Mutating an antibody Fv against UPF0250 protein M5M_07085

The target is UPF0250 protein M5M_07085, from Gammaproteobacteria.

Target sequence: MSNQEPPKIEFPCENYPVKIMGDAGDELHALVVEVMERHVDGFHTGLISVRDSSKGRFQSLTVMITATGEDQLQAIFQDLKKNPVVRMVL

Starting Fv, numbered sequentially along each chain: VH: EVQLVQSGAEVKKPGSSVKVSCKASGYTFSDYDLSWVRQAPGQGLEWMGEINILAGKTYYAQKFQGRVTITADESTSTAYMELSSLRSEDTAVYYCARLHEWGPYYFAYWGQGTLVTVSS VL: NFMLTQPHSVSESPGKTVTISCTRSSGSIDKDYVQWYQQRPGSAPTTVIYRASYRLSGVPDRFSGSIDSSSNSASLTISGLKTEDEADYYCQSFDTDTFDYVFGGGTKLTVL

Co-folded model of the target and the binder:
Amino acid sequence: MSNQEPPKIEFPCENYPVKIMGDAGDELHALVVEVMERHVDGFHTGLISVRDSSKGRFQSLTVMITATGEDQLQAIFQDLKKNPVVRMVL
Amino acid sequence: EVQLVQSGAEVKKPGSSVKVSCKASGYTFSDYDLSWVRQAPGQGLEWMGEINILAGKTYYAQKFQGRVTITADESTSTAYMELSSLRSEDTAVYYCARLHEWGPYYFAYWGQGTLVTVSS
Amino acid sequence: NFMLTQPHSVSESPGKTVTISCTRSSGSIDKDYVQWYQQRPGSAPTTVIYRASYRLSGVPDRFSGSIDSSSNSASLTISGLKTEDEADYYCQSFDTDTFDYVFGGGTKLTVL
Repeated sequence: MSNQEPPKIEFPCENYPVKIMGDAGDELHALVVEVMERHVDGFHTGLISVRDSSKGRFQSLTVMITATGEDQLQAIFQDLKKNPVVRMVL
Repeated sequence: EVQLVQSGAEVKKPGSSVKVSCKASGYTFSDYDLSWVRQAPGQGLEWMGEINILAGKTYYAQKFQGRVTITADESTSTAYMELSSLRSEDTAVYYCARLHEWGPYYFAYWGQGTLVTVSS
Repeated sequence: NFMLTQPHSVSESPGKTVTISCTRSSGSIDKDYVQWYQQRPGSAPTTVIYRASYRLSGVPDRFSGSIDSSSNSASLTISGLKTEDEADYYCQSFDTDTFDYVFGGGTKLTVL
């Protein structure tokens, strides 16, 4: 079987969605803002969209960014995953 | 090169437990979650749960809650899945799997699978 | 959890086109990303499509993925069918209410 890799993305990649799922509440939102401000030029909170789970315990935050490289994306994912409020980053 | 190498096949009796290992190499073990997915003969893939090693949290599919335990040993870069109270319908190939680094929508890396046979 | 329903089997002749459907039972198919995996007997699955329509490197361009919002389904289409395409195919999504990965039941593709 061949090694599985996505096709190369041309960077910068506009309108790249980062989806963060975790415990609903202010801590998740604050973490996402902090991480995006650190890694994403031109970030503002208007780029975040929020979807609650049907029972309200969890939230999904989607941030549309201009992705500048694979190293940036990896850094974003790792910084988010460090905090236990985050269940999944997609 | 990311590799996930699993322990060998097991034959178990109903009511016992099995513990399958998954040794990771080629990346920083604690940086990525590991999932367990099983496949009964002639059947589809079924997600069992995962461990977020960095955060020290585990998540289990509802079907397996109470019977499955997922752990990790950072010193050996090895994850474990233990399934208790085995029944014949637990006969399956068990895979560990990891998401891709920067496009984590899909399981990019899979272990070779471990056949667990549950028979009297 | 929602379910992802696939046909149990499909078959077609070499050179023809097949489409494998993946229908979501509740919530919108557009809500969460859909992946497609190929699995040959005795082997672990490999990814062919991610985010509904993006091919991984090394996947032939005769493989394509799409979404049909009106039928609440994703599709994997394989044109120019070859004997090496004979495999089981699974769709997969992530349930944001339960945080489970959900796989479709799988489709056995036979190339006659």

Every structure and every judgement about binding here comes from computation, and none from experiment.

The first trial pairs heavy-chain W102R in CDR-H3 with light-chain R55K in CDR-L2, and is predicted to be neutral. The tryptophan lies against target P6, I9, E70 and L73 and makes a backbone hydrogen bond to Y16. Arginine keeps the L73 contact and forms a salt bridge with E70, which may offset the lost packing. Light-chain position 55 has little or no contact either way. The starting design remains the incumbent, the best so far and the basis for the next trial.

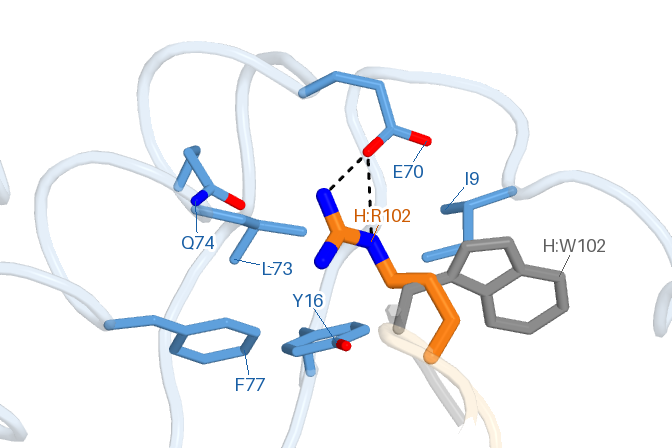
Heavy-chain W102R, with the old binder laid onto the new pose, shows the old side chain in gray, the new in orange, and target residues including I9, E70 and L73 in blue. Only one of the repeated predictions is pictured each time, with dashes for its possible hydrogen bonds; the discussion ignores those that don't recur across predictions.

Heavy-chain P104M, in CDR-H3, ranks level with the incumbent and is not kept. Proline rests on target F77 and L90, whereas methionine finds no lasting partner. Gains elsewhere, such as heavy-chain Y105 meeting target M88, may compensate.

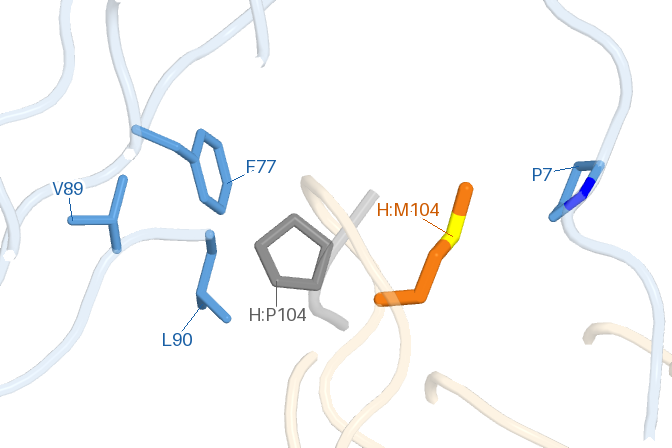
Heavy-chain P104M beside target P7, F77, V89 and L90.

With light-chain D97T in CDR-L3, the design scores below the incumbent. Aspartate sits against S53 and S54 in a target loop, hydrogen bonding to both the side chain and backbone of S54. Threonine only grazes S54, suggesting that its hydroxyl cannot stand in for the carboxylate.

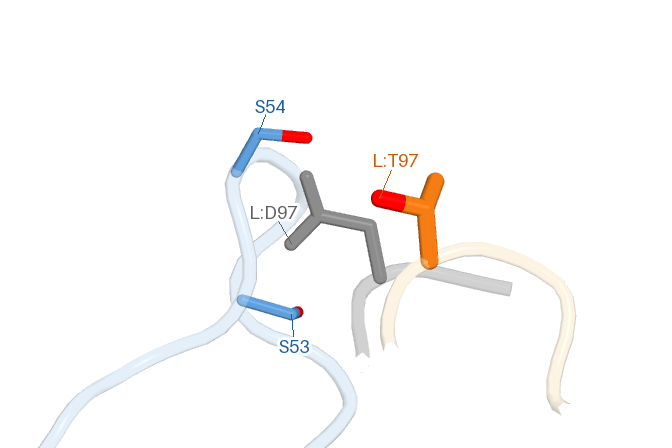
Light-chain D97T beside target S53 and S54.

Heavy-chain D31E, in CDR-H1, leaves the ranking essentially unchanged, and the incumbent stays. The longer acid still leans on target Q78 but gives up a backbone hydrogen bond to it, apparently at little cost.

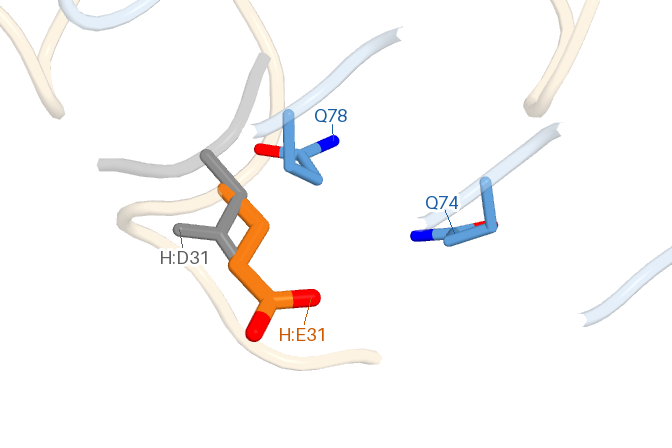
Heavy-chain D31E with target Q74 and Q78.

Light-chain D97L underperforms in silico. Leucine touches target R51 in place of the serines, and its side chain cannot hydrogen bond. Both replacements of this aspartate lose the bonds to target S54, which points to those bonds as its main contribution.

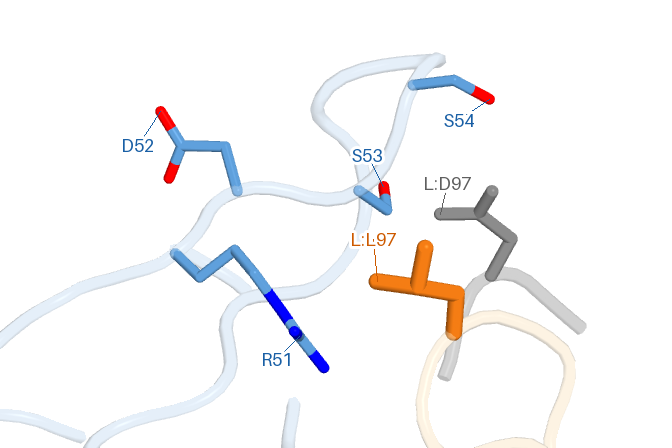
Light-chain D97L with target R51, D52, S53 and S54.

Heavy-chain W102K ranks lower than the incumbent. Lysine forms a salt bridge with target E70, as arginine does, but keeps none of the tryptophan's packing, and the pose shifts. Charge alone thus seems insufficient, and arginine's flat guanidinium group may be the better imitation of an indole ring.

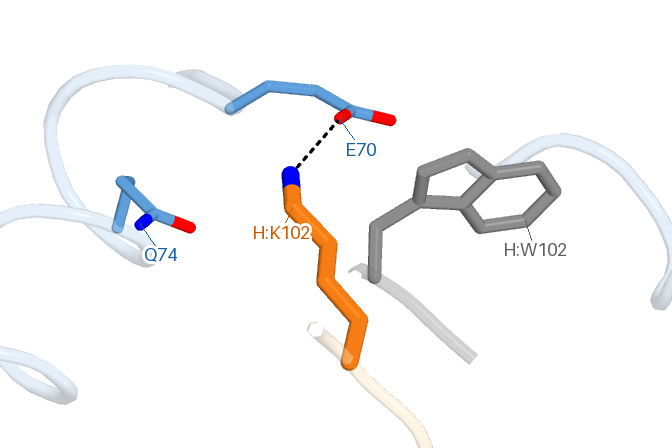
Heavy-chain W102K near target E70 and Q74, with the old binder laid onto the new pose.

Light-chain K31P, in CDR-L1, is predicted to be beneficial and joins the incumbent. The local contacts do not explain this: lysine lies against target R51 and makes backbone hydrogen bonds to K19 and R51, while proline holds no stable contact. The gain may arise in CDR-H2, where heavy-chain N52 now bonds to the backbone of target K81, and heavy-chain L54 and A55 reach target Q78 and K82, respectively. Meanwhile, heavy-chain W102 lets go of target I9 and Y16.

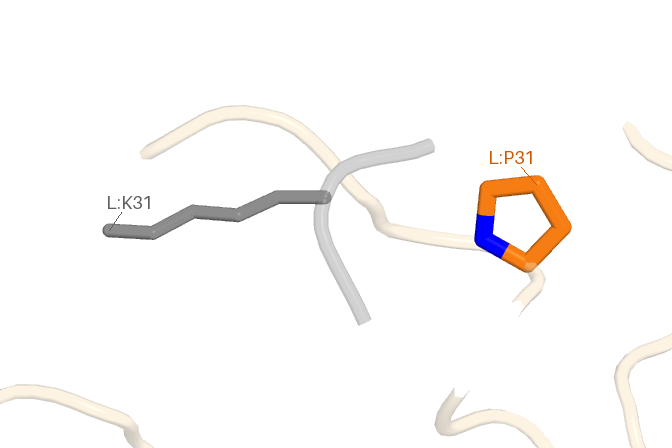
Light-chain K31P, with the old binder laid onto the new pose and no target residue near enough to draw.

When light-chain T96P is made in CDR-L3, the modelled interaction gets weaker. Threonine rests against target M21, whereas proline leaves it and merely brushes S53 and F58. Heavy-chain contacts with target P84, V89 and Q4 also disappear, so the effect of a stiffer loop may spread across the interface.

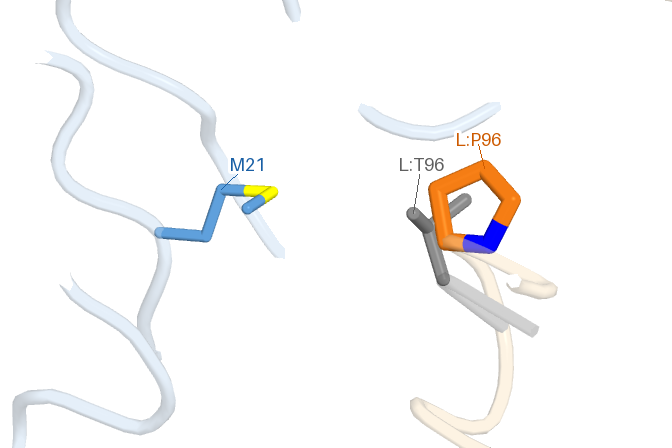
Light-chain T96P next to target M21.

Heavy-chain W102Y scores below the incumbent. In that design, tryptophan lies along target helix residues E70, Q74 and F77. Tyrosine keeps E70 and Q74 but trades F77 for L73. Nearby, heavy-chain Y105 loses target M88 and V89, and heavy-chain Y106 loses its hydrogen bond to target Q4, suggesting that the smaller ring seats CDR-H3 differently.

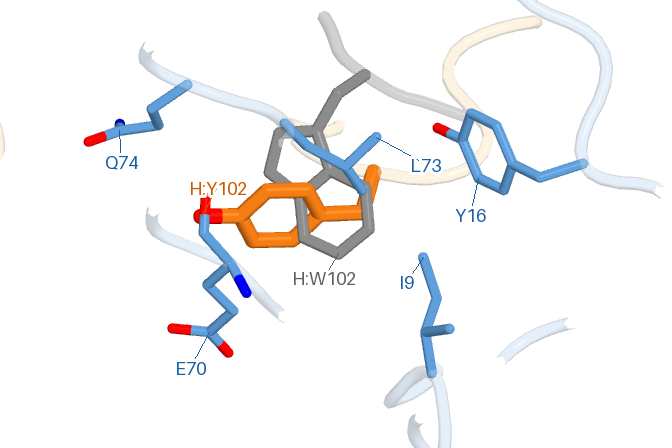
Heavy-chain W102Y among target I9, Y16, E70, L73 and Q74, with the old binder laid onto the new pose.

Heavy-chain Y106L, in CDR-H3, ranks far lower. Tyrosine hydrogen bonds to the backbone of target Q4, while leucine makes no persistent contact. The pose shifts, breaking the salt bridge from heavy-chain E50 to target R87 and the bond from heavy-chain N52 to target K81. So large a penalty suggests that the tyrosine also helps orient the Fv.

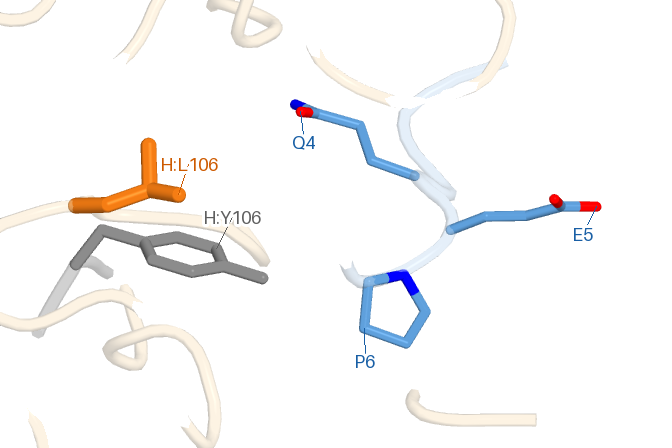
Heavy-chain Y106L beside target Q4, E5 and P6.

The mutation heavy-chain W102F is predicted to be deleterious. Phenylalanine touches target L73 and Q74 but gives up E70 and F77, and hydrogen bonds to target Q4 are lost elsewhere. Aromatic character alone seems inadequate. Tryptophan and arginine share a long reach and a flat group bearing an NH donor, a combination that may matter here and that lysine, tyrosine and phenylalanine lack.

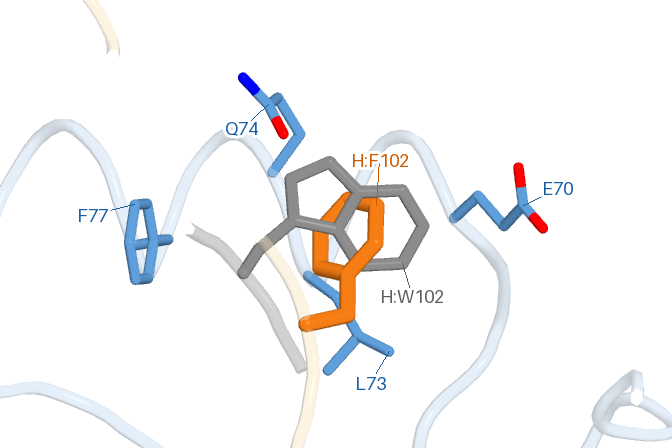
Heavy-chain W102F with target E70, L73, Q74 and F77.

Heavy-chain Y105W, in CDR-H3, underperforms the incumbent in silico. Tyrosine covers target strand residues M88, V89 and L90 while hydrogen bonding to K81. Tryptophan retains only L90, probably because it is bulkier and has no hydroxyl.

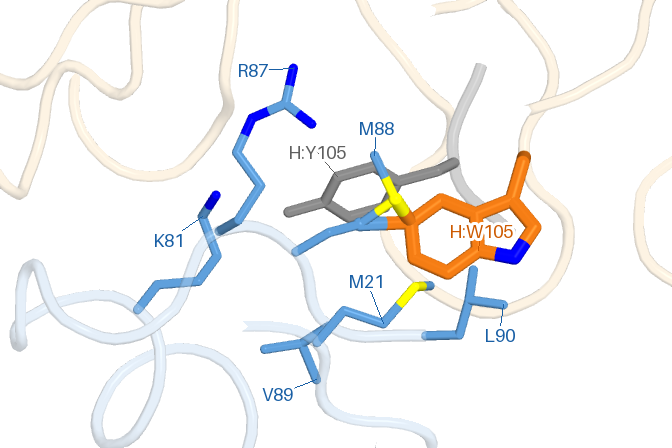
Heavy-chain Y105W with target residues including K81, M88, V89 and L90.

With light-chain F99L in CDR-L3, the modelled interaction gets stronger, and the mutation is carried forward. Leucine drops phenylalanine's contact with target G22 but preserves the packing against F58 and R87 and the backbone hydrogen bond to R87. Light-chain D97 gains hydrogen bonds to target S53 and the K55 backbone, and heavy-chain W102 regains target I9. The smaller hydrophobic side chain may let CDR-L3 settle more closely.

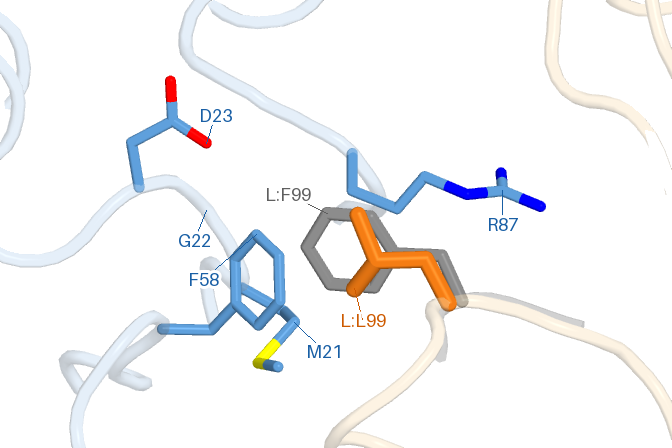
Light-chain F99L among target M21, G22, D23, F58 and R87.

Heavy-chain L54E, in CDR-H2, scores below the new incumbent. Leucine spans target Q78, K81 and K82, whereas glutamate touches only K82 and forms no salt bridge. Despite its positive charge, this patch appears to favor packing against the lysines' hydrocarbon stems.

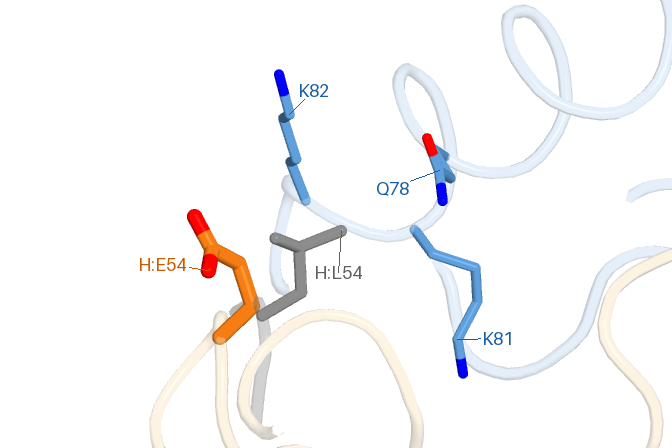
Heavy-chain L54E beside target Q78, K81 and K82.

Heavy-chain G103L in CDR-H3, together with the reversion light-chain P31K, ranks higher and becomes the incumbent. Neither site makes much contact: glycine skims target Y16, F77, V89 and L90, leucine skims I9 and Y16, and the restored lysine just reaches K19 where proline had no partner. The pose shifts, however. Heavy-chain Y32 gains a hydrogen bond to target Q78, and heavy-chain E101 and W102 meet target Q74 and F11, respectively, while some other contacts with target Q78 and K82 lapse. This repositioning may explain the gain, but neither mutation can be credited alone.

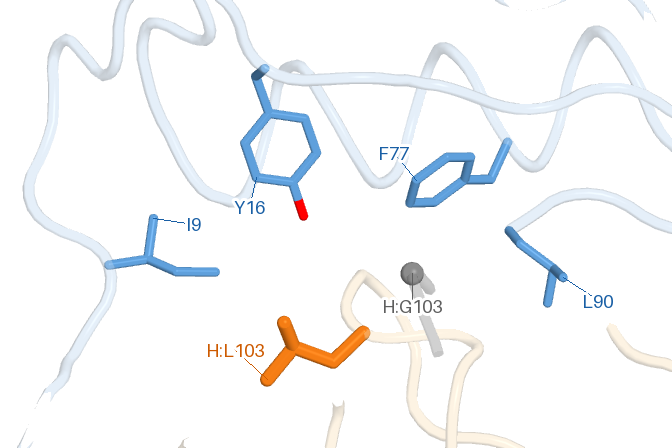
Heavy-chain G103L near target I9, Y16, F77 and L90.

That design is the best overall and ranks far higher than the start. With light-chain K31 restored, it differs only by heavy-chain G103L and light-chain F99L, and its interface is predicted with confidence.

Final Fv: VH: EVQLVQSGAEVKKPGSSVKVSCKASGYTFSDYDLSWVRQAPGQGLEWMGEINILAGKTYYAQKFQGRVTITADESTSTAYMELSSLRSEDTAVYYCARLHEWLPYYFAYWGQGTLVTVSS VL: NFMLTQPHSVSESPGKTVTISCTRSSGSIDKDYVQWYQQRPGSAPTTVIYRASYRLSGVPDRFSGSIDSSSNSASLTISGLKTEDEADYYCQSFDTDTLDYVFGGGTKLTVL

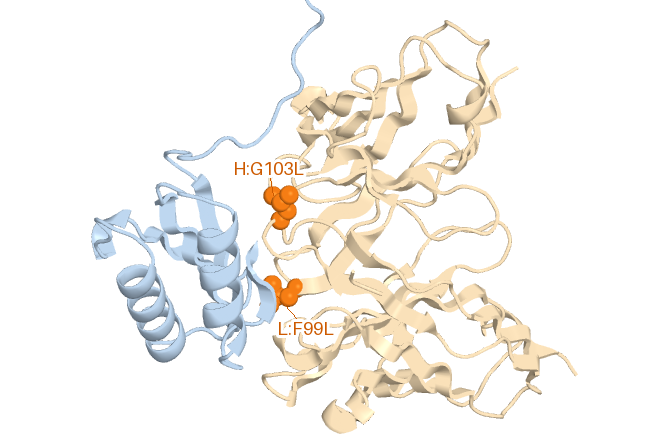
The whole final complex, with the target pale blue, the binder pale orange and the side chains that differ from the start as orange spheres.

The predictions favor a binder that engages both the target's helical face and its hydrophobic strand residues. Against target F11, E70, L73 and Q74, they favor tryptophan at heavy-chain 102, with arginine tolerated in one paired trial. Tyrosine suits heavy-chain 105 over target L90, and leucine suits both heavy-chain 54 against target K82 and light-chain 99 against target M21, F58 and R87. Leucine at heavy-chain 103 is supported only alongside light-chain K31. Other modelled contacts remain untested by mutation, including the salt bridges from heavy-chain D33 and E50 to target K81 and R87, and the packing of light-chain F94 and Y101 against target M88.

The predictions also favor retaining heavy-chain Y106 and light-chain T96 and D97, although these were tested in earlier designs and are not among the final contacts. They disfavor lysine or a smaller aromatic ring at heavy-chain 102, tryptophan at heavy-chain 105, glutamate at heavy-chain 54, proline at light-chain 96, threonine or leucine at light-chain 97 and, most strongly, leucine at heavy-chain 106.